Nanobody variants against a Capnocytophaga DUF4286 protein

The target was a DUF4286 domain-containing protein from Capnocytophaga, possibly a single domain of it. Its site spanned several strands, a helix and nearby loops.

Target sequence: MYIYNLTSVVSIEVQKQWLDWLKNEYALSIKNKGQIDEIRVFKILNLEKEHTYAIHHQTSSPQNLMSFIQEDIPKIQAECFRKFSDKVLMFGTELKEIEL

Starting nanobody (VHH, 119 residues): QVQLQESGGGLVQAGGSLRLSCAASGYPVSRLITAWYRQAPGKEREFVAAIYLDGVPFYADSVKGRFTISRDNAKNTVYLQMNSLKPEDTAVYYCAAKLLLGDRLFVYWGQGTQVTVSS

Predicted starting complex, target first:
Amino acid sequence: MYIYNLTSVVSIEVQKQWLDWLKNEYALSIKNKGQIDEIRVFKILNLEKEHTYAIHHQTSSPQNLMSFIQEDIPKIQAECFRKFSDKVLMFGTELKEIEL
Amino acid sequence: QVQLQESGGGLVQAGGSLRLSCAASGYPVSRLITAWYRQAPGKEREFVAAIYLDGVPFYADSVKGRFTISRDNAKNTVYLQMNSLKPEDTAVYYCAAKLLLGDRLFVYWGQGTQVTVSS
């Protein structure tokens, strides 16, 4: 299992609009392309000033992971910047599941 | 522990060009989101441009097509090329570096450099 994680630092003033965008537009548009099997969003606990979220994009295909990173991530960052400017910052990390 | 030093500000006639530099120390700029902000007298600080870790730049609408942000990893420096300058570009320009360590965001600021555009 592969995950592309977007750690998203979200200013309080756009948090509601950003969460609405995730629910109503983001997840559906990504899954409709068929490269990503599941999207899960987590709020990072115990942070005082900014609201930080982890967005996990899961796929079993390493080819789909690479296509997602090369084709979709730049579009995602551009769309996020267009809507929220510097009020949302996204940092990406590639993950591979290590089975125990 | 990231320190930022801006340079390259000054007085320029409208239509002219300036290049601002933001020299970073204490951390590689390739691992930072680096941005330029500006503040004119009596106004709030406003976003100008940013360059992300992957080298992708973003611009405020008011400067798009006139300003170019770039990064030199070997010199640990970020640049703002400002062309076709207008009097309304007059401001103090600040460099900011944004660093995510683990799940925490750290923001570092330079002291600013004055840009004055005369008509």

At the start, the binder's CDR loops met target strand residues Thr7, Val9, Leu89 and Phe91, with CDR2 also lying against the helix at Gln77, Ala78 and Phe81. Binder framework residues Tyr37 and Phe47 met target Asp86. Numbering is sequential along each chain and follows no antibody scheme. All structures and outcomes here were model predictions, not experimental results.

Mutant 1. Leu105→Val shortened a CDR3 side chain that rested on target Val9, Leu89 and Phe91. With this swap in place, predicted binding fell far below that of the starting design, which remained the incumbent, or best design so far. No reliable pose emerged. Valine was probably too short to span this hydrophobic patch.

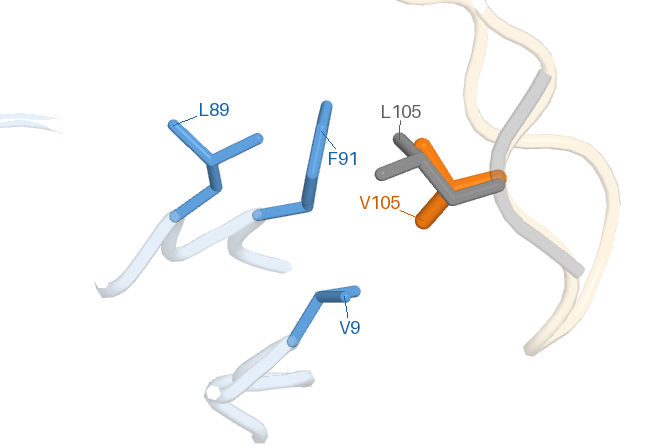
Leu105→Val overlaid on the earlier pose, with the old side chain gray, the new one orange, and target Val9, Leu89 and Phe91 blue. Here and below, any dashes link polar atoms that lie close in one sampled model; the discussion ignores those that don't recur across predictions.

Mutant 2. Leu100→Val changed a CDR3 residue that lay against target Thr7 and Phe91. The bottom line was much poorer predicted binding. The mutant could not be placed with confidence. Valine is shorter and branches closer to the backbone, so it may have fallen short of the strands.

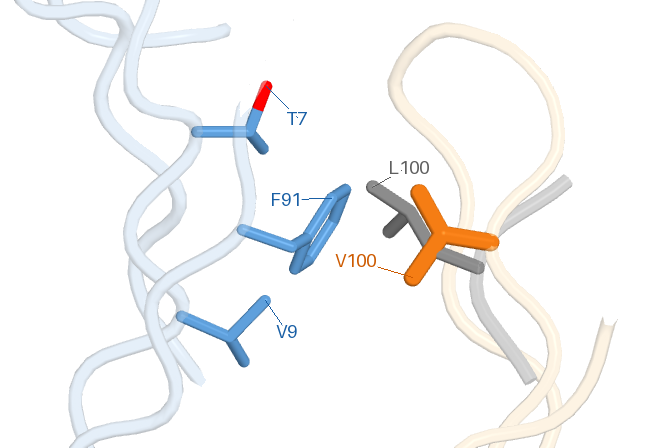
Leu100→Val beside target Thr7, Val9 and Phe91.

Mutant 3. Ile33→Leu in CDR1 came with Lys98→Leu in CDR3. Ile33 had touched target Leu89 and Phe91, while Lys98 touched Leu89 and formed a salt bridge with Asp86. Carrying both swaps, the binder was predicted to bind far worse than the incumbent. There was no dependable pose, and the altered branching could not be separated from the lost charge.

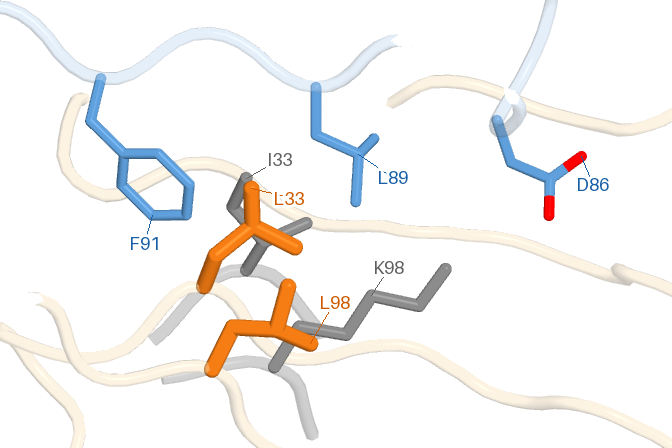
Lys98→Leu and Ile33→Leu with target Asp86, Leu89 and Phe91.

Mutant 4. Ile33→Met and Asp103→Met replaced the CDR1 contact with target Leu89 and Phe91 and a CDR3 contact with target Ile44. Against the target, the pair made for an essentially unchanged binder in the prediction, and the incumbent stayed. Met33 only grazed its partners, while Met103 still leaned on Ile44. Both swaps may have been tolerated, or their effects may have cancelled.

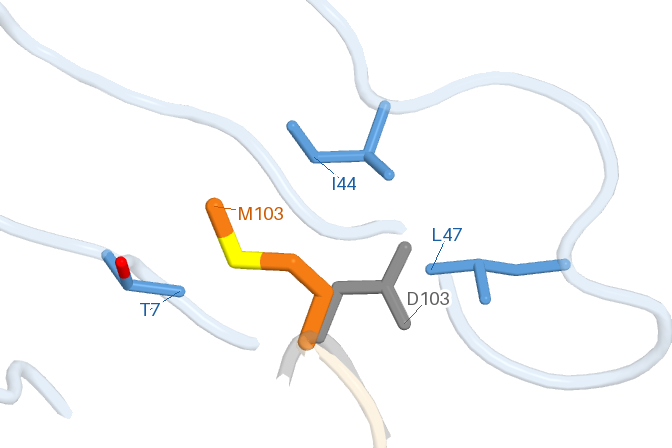
Asp103→Met near target Thr7, Ile44 and Leu47.

Mutant 5. Asp103→Gly removed the side chain that sat against target Ile44. With glycine in place, the binder was predicted to outperform the incumbent, and the swap was carried forward. The Gly103 backbone hydrogen-bonded to target Thr52, binder Arg104 settled against target Leu47 and Glu50, and the binder's Leu105 backbone hydrogen-bonded to Glu50. Glycine's small size and flexibility probably let CDR3 seat more closely, and shedding a negative charge near Glu50 may have helped.

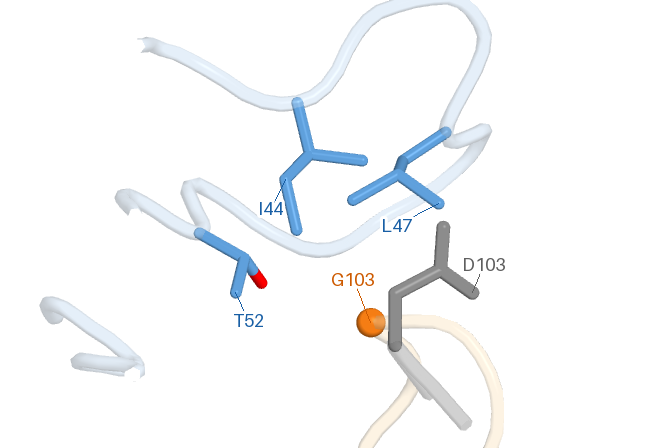
Asp103→Gly with target Ile44, Leu47 and Thr52.

Mutant 6. Leu53→Lys and Phe58→Ile both lay in CDR2, where Leu53 had touched target Phe91 and Phe58 had covered target Gln77, Ala78 and Phe81. Taken as a whole, the mutant was expected to bind less tightly than the incumbent. Lys53 only skimmed target Phe91 and Gly92, and Ile58 lost Gln77. Thinner packing at either position could have been responsible. Binder Lys98 regained its salt bridge to target Asp86, which the incumbent lacked.

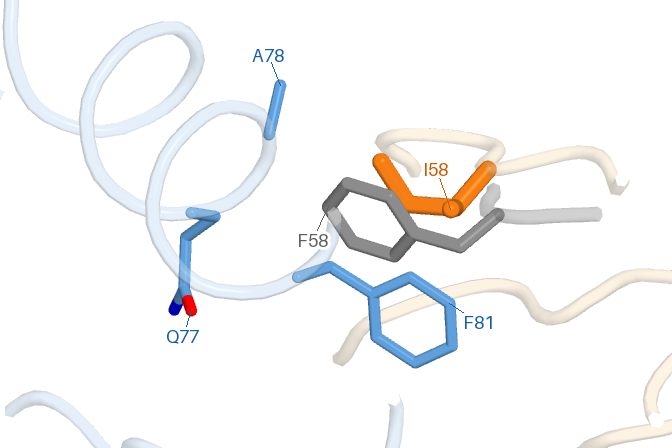
Phe58→Ile against target Gln77, Ala78 and Phe81.

Mutant 7. Lys98→Ile and Leu100→Ile altered the CDR3 residues resting on target Leu89 and on target Thr7 and Phe91, respectively. With both in place, computed binding fell sharply. No trustworthy pose was available to explain why. Branching near the backbone may have disturbed the loop, but neither swap was isolated.

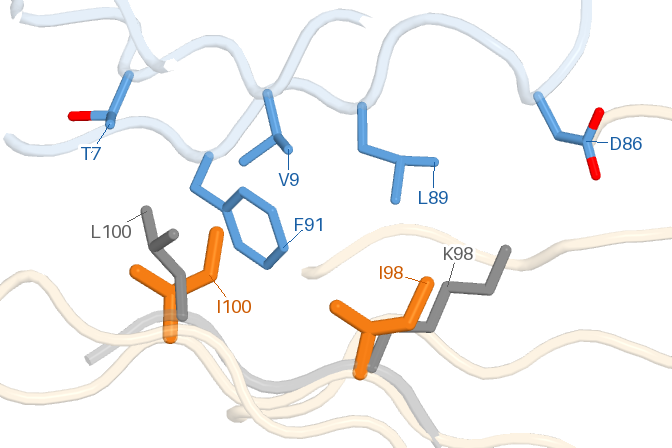
Leu100→Ile and Lys98→Ile overlaid on the earlier pose, with target Thr7, Val9, Asp86, Leu89 and Phe91.

Mutant 8. Gly102→Val added a side chain where CDR3 only brushed target Leu47. The net result was poorer predicted binding. Val102 made no firmer contact, and binder Arg104 lost its packing against Leu47, although binder Lys98 again paired with target Asp86. Valine probably restricted the loop's shape and shifted its neighbours.

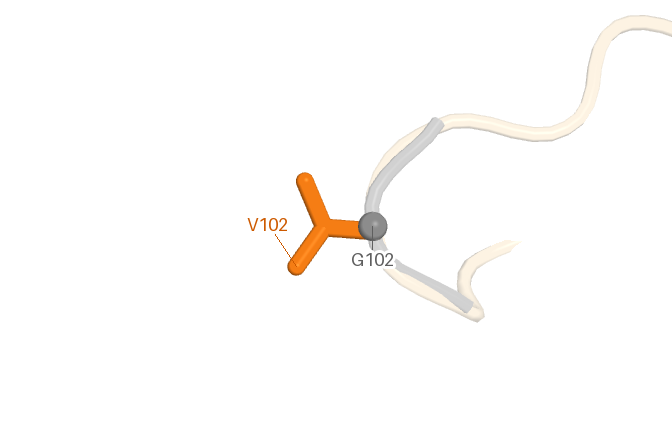
Gly102→Val, with no target residue near enough to draw.

Mutant 9. Phe58→Leu removed the aromatic ring lying across target Gln77, Ala78 and Phe81. Carrying leucine, the binder was predicted to bind far worse than the incumbent. Its placement on the target was uncertain. A flat ring plausibly suited this face of the helix better than a branched aliphatic group.

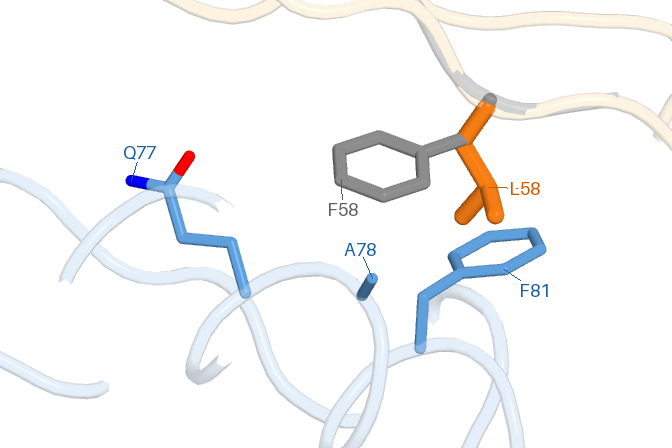
Phe58→Leu overlaid on the earlier pose, with target Gln77, Ala78 and Phe81.

Mutant 10. Tyr59→Ile changed a CDR2 residue that had scarcely reached target Phe81, and Lys98→Arg changed a contact with target Leu89. Together they made for a much worse binder in the model. Ile59 had no lasting contact, while Arg98 kept Leu89 and formed a salt bridge with target Asp86. The backbone hydrogen bond from binder Leu105 to target Glu50 disappeared, suggesting that one or both swaps had unsettled CDR3.

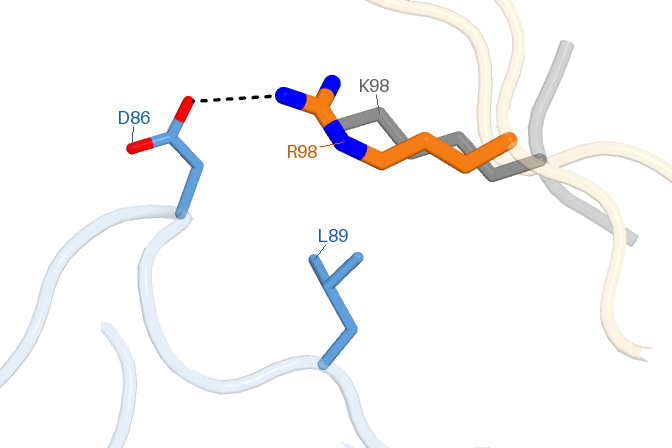
Lys98→Arg beside target Asp86 and Leu89.

Mutant 11. Asp54→Asn neutralized a CDR2 residue at the fringe of target Ile73 and Gln77. With asparagine in place, the binder outperformed the incumbent in predicted binding, and the swap was kept alongside Gly103. Asn54 hydrogen-bonded to Gln77. Unlike aspartate, asparagine can donate hydrogen bonds as well as accept them, which likely made it a better partner for the glutamine amide.

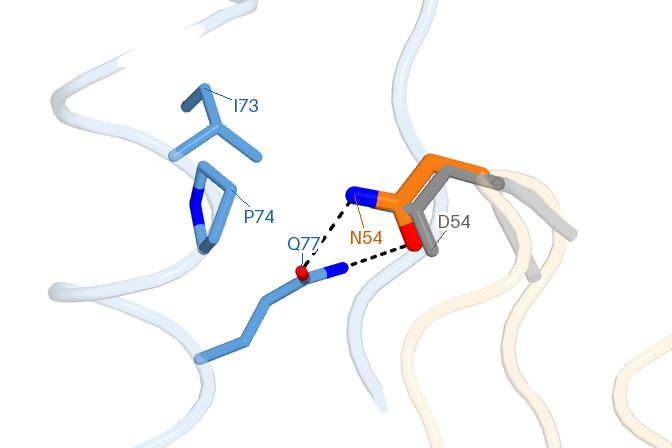
Asp54→Asn near target Ile73, Pro74 and Gln77.

Mutant 12. Ile33→Val shrank the residue on target Leu89 and Phe91, while Leu100→Phe enlarged the one on target Thr7 and Phe91. Taken together, the swaps were expected to leave binding much weaker than the incumbent's. Val33 lost Leu89, and Phe100 added target Val9 and Thr52. Binder Gly103 lost its bond to Thr52, and binder Arg104 and Leu105 lost their contacts with target Glu50. The ring may have displaced CDR3, though the valine could have shared the blame.

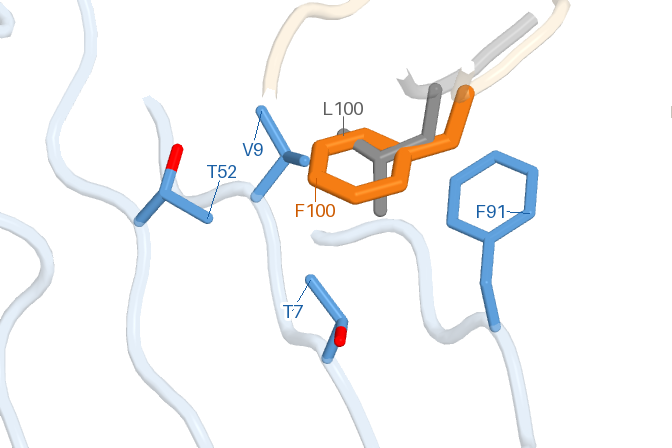
Leu100→Phe among target Thr7, Val9, Thr52 and Phe91.

Mutant 13. Ile33→Leu was paired with Gly103→Leu. Ile33 had lain on target Leu89 and Phe91, and the Gly103 backbone had bonded to target Thr52. With these swaps in place, modelled binding dropped steeply. Leu33 hardly reached its partners, and Leu103 traded the Thr52 bond for contact with target Ile44. Binder Lys98 left Leu89, and both CDR3 contacts with target Glu50 vanished. The closer seating of CDR3 seemed undone, with looser CDR1 packing a possible further cost.

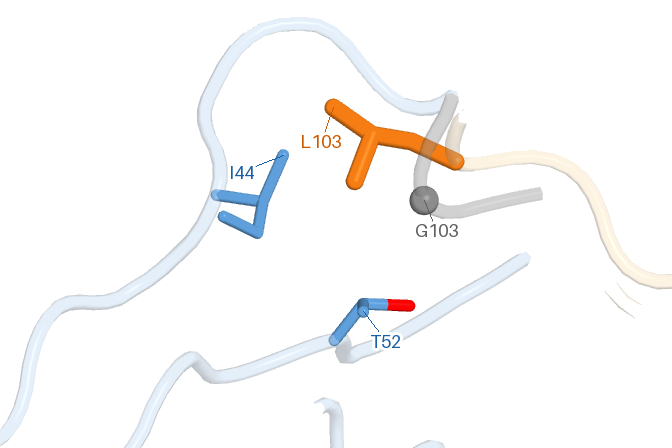
Gly103→Leu with target Ile44 and Thr52.

Mutant 14. Phe58→His put a smaller, more polar ring where phenylalanine had met target Gln77, Ala78 and Phe81. Carrying histidine, the binder was predicted to bind much like the incumbent, which was retained. His58 held Gln77 and Phe81 but lost Ala78. Set beside the leucine and isoleucine mutants, this suggested that a flat ring mattered more here than hydrophobicity alone.

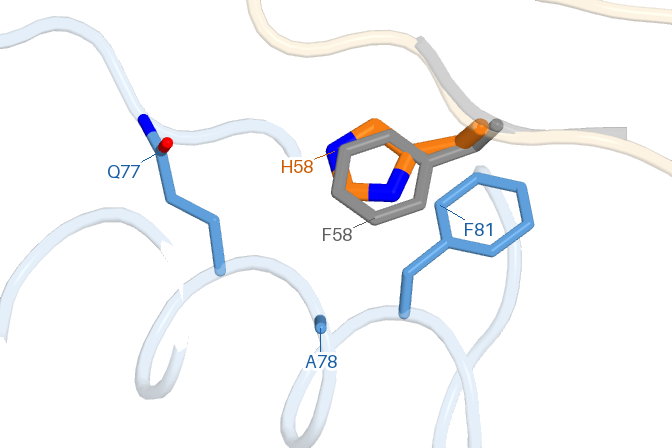
Phe58→His against target Gln77, Ala78 and Phe81.

Mutant 15. Tyr52→Phe took the hydroxyl from a CDR2 residue that leaned on target Gln77. Against the target, the swap made for a worse binder by prediction. Phe52 had only glancing contact with target Gln77 and Met90. The hydroxyl may have helped position the ring, although the incumbent showed no hydrogen bond from it to the target.

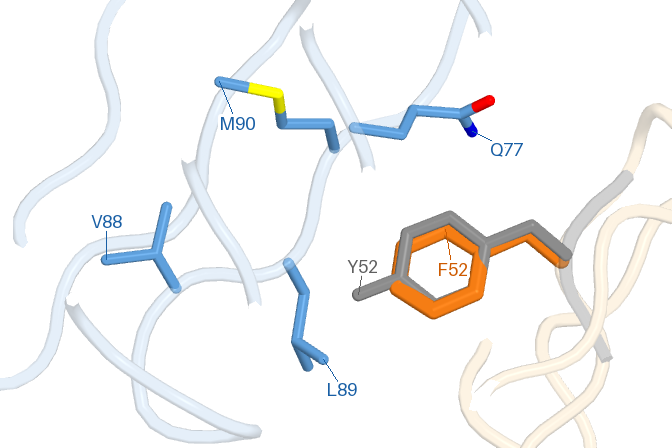
Tyr52→Phe near target Gln77, Val88, Leu89 and Met90.

Mutant 16. Leu53→Thr and Val56→Leu changed CDR2, where Leu53 had rested on target Phe91 and Val56 had only just reached target Pro74 and Gln77. With both in place, the binder was computed to outperform the incumbent, and both were carried forward. Thr53 kept Phe91, Leu56 packed against Pro74, and binder Tyr52 came away from Gln77. Leucine's longer reach was a plausible cause, but neither swap was tested alone.

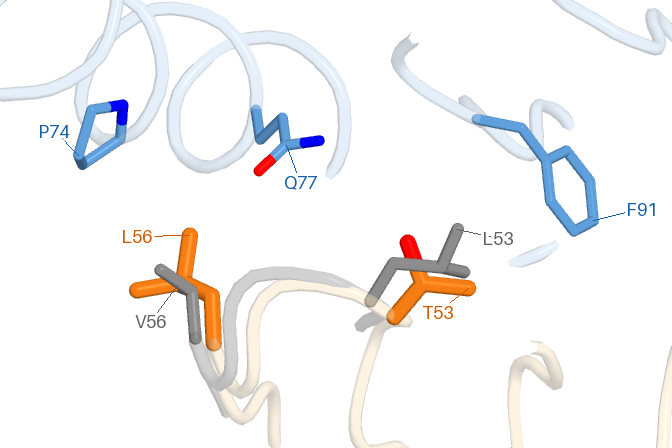
Val56→Leu and Leu53→Thr with target Pro74, Gln77 and Phe91.

Mutant 17. Leu100→Phe, now by itself, enlarged the CDR3 contact with target Thr7 and Phe91. Taken alone, the swap was predicted to give weaker binding than the incumbent's. The ring also reached target Val9, Ile44 and Thr52. New hydrogen bonds joined binder Tyr52 to the target's Val88 backbone and the binder's Gly103 backbone to target Asn46, while binder Arg104 formed a salt bridge with target Glu48. However, binder Thr53, Gly103 and Arg104 lost target Phe91, Thr52 and Leu47, respectively. The extra bulk probably forced a less favorable arrangement despite the new contacts.

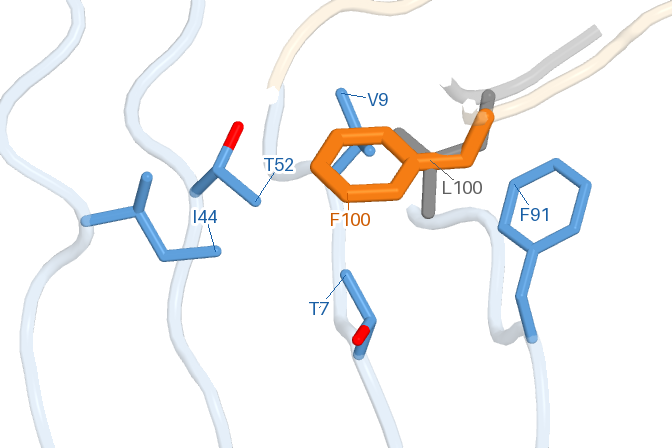
Leu100→Phe among target Thr7, Val9, Ile44, Thr52 and Phe91.

Mutant 16 ranked best overall, carrying Leu53→Thr, Asp54→Asn, Val56→Leu and Asp103→Gly. Its predicted binding was far better than the starting design's, and its interface was modelled with confidence.

Final sequence: QVQLQESGGGLVQAGGSLRLSCAASGYPVSRLITAWYRQAPGKEREFVAAIYTNGLPFYADSVKGRFTISRDNAKNTVYLQMNSLKPEDTAVYYCAAKLLLGGRLFVYWGQGTQVTVSS

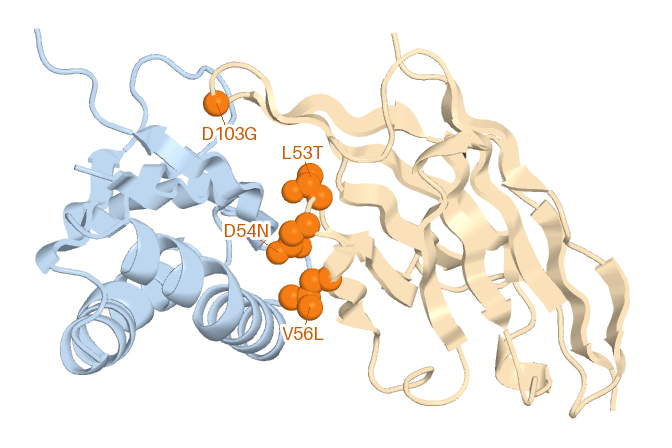
The whole final complex, with the target pale blue, the binder pale orange and side chains that differ from the start as orange spheres.

On the target's strands, the predictions favored closely fitted aliphatic side chains: binder Ile33, Leu100 and Leu105 around target Phe91, together also covering Thr7, Val9 and Leu89. They favored glycine at binder positions 102 and 103, with CDR3 backbone hydrogen bonds to target Thr52 and Glu50 and binder Arg104 against the target's Asn46, Leu47 and Glu50. Along the helix, they favored an amide at binder position 54 for target Gln77 and an aromatic ring at 58 for target Phe81. The best design also paired Leu56, on target Pro74, with Thr53, on target Phe91. It kept Tyr52 on target Met90, Lys98 on target Leu89, and the untested framework residues Tyr37 and Phe47 on target Asp86.

In the binder, the predictions argued against valine at 100, 102 or 105, phenylalanine at 52 or 100, and an aliphatic residue at 58. Every replacement of Lys98 fared badly, though always alongside another swap. Neither added contacts nor a salt bridge to target Asp86 ensured better predicted binding when the existing fit of the loops was disturbed.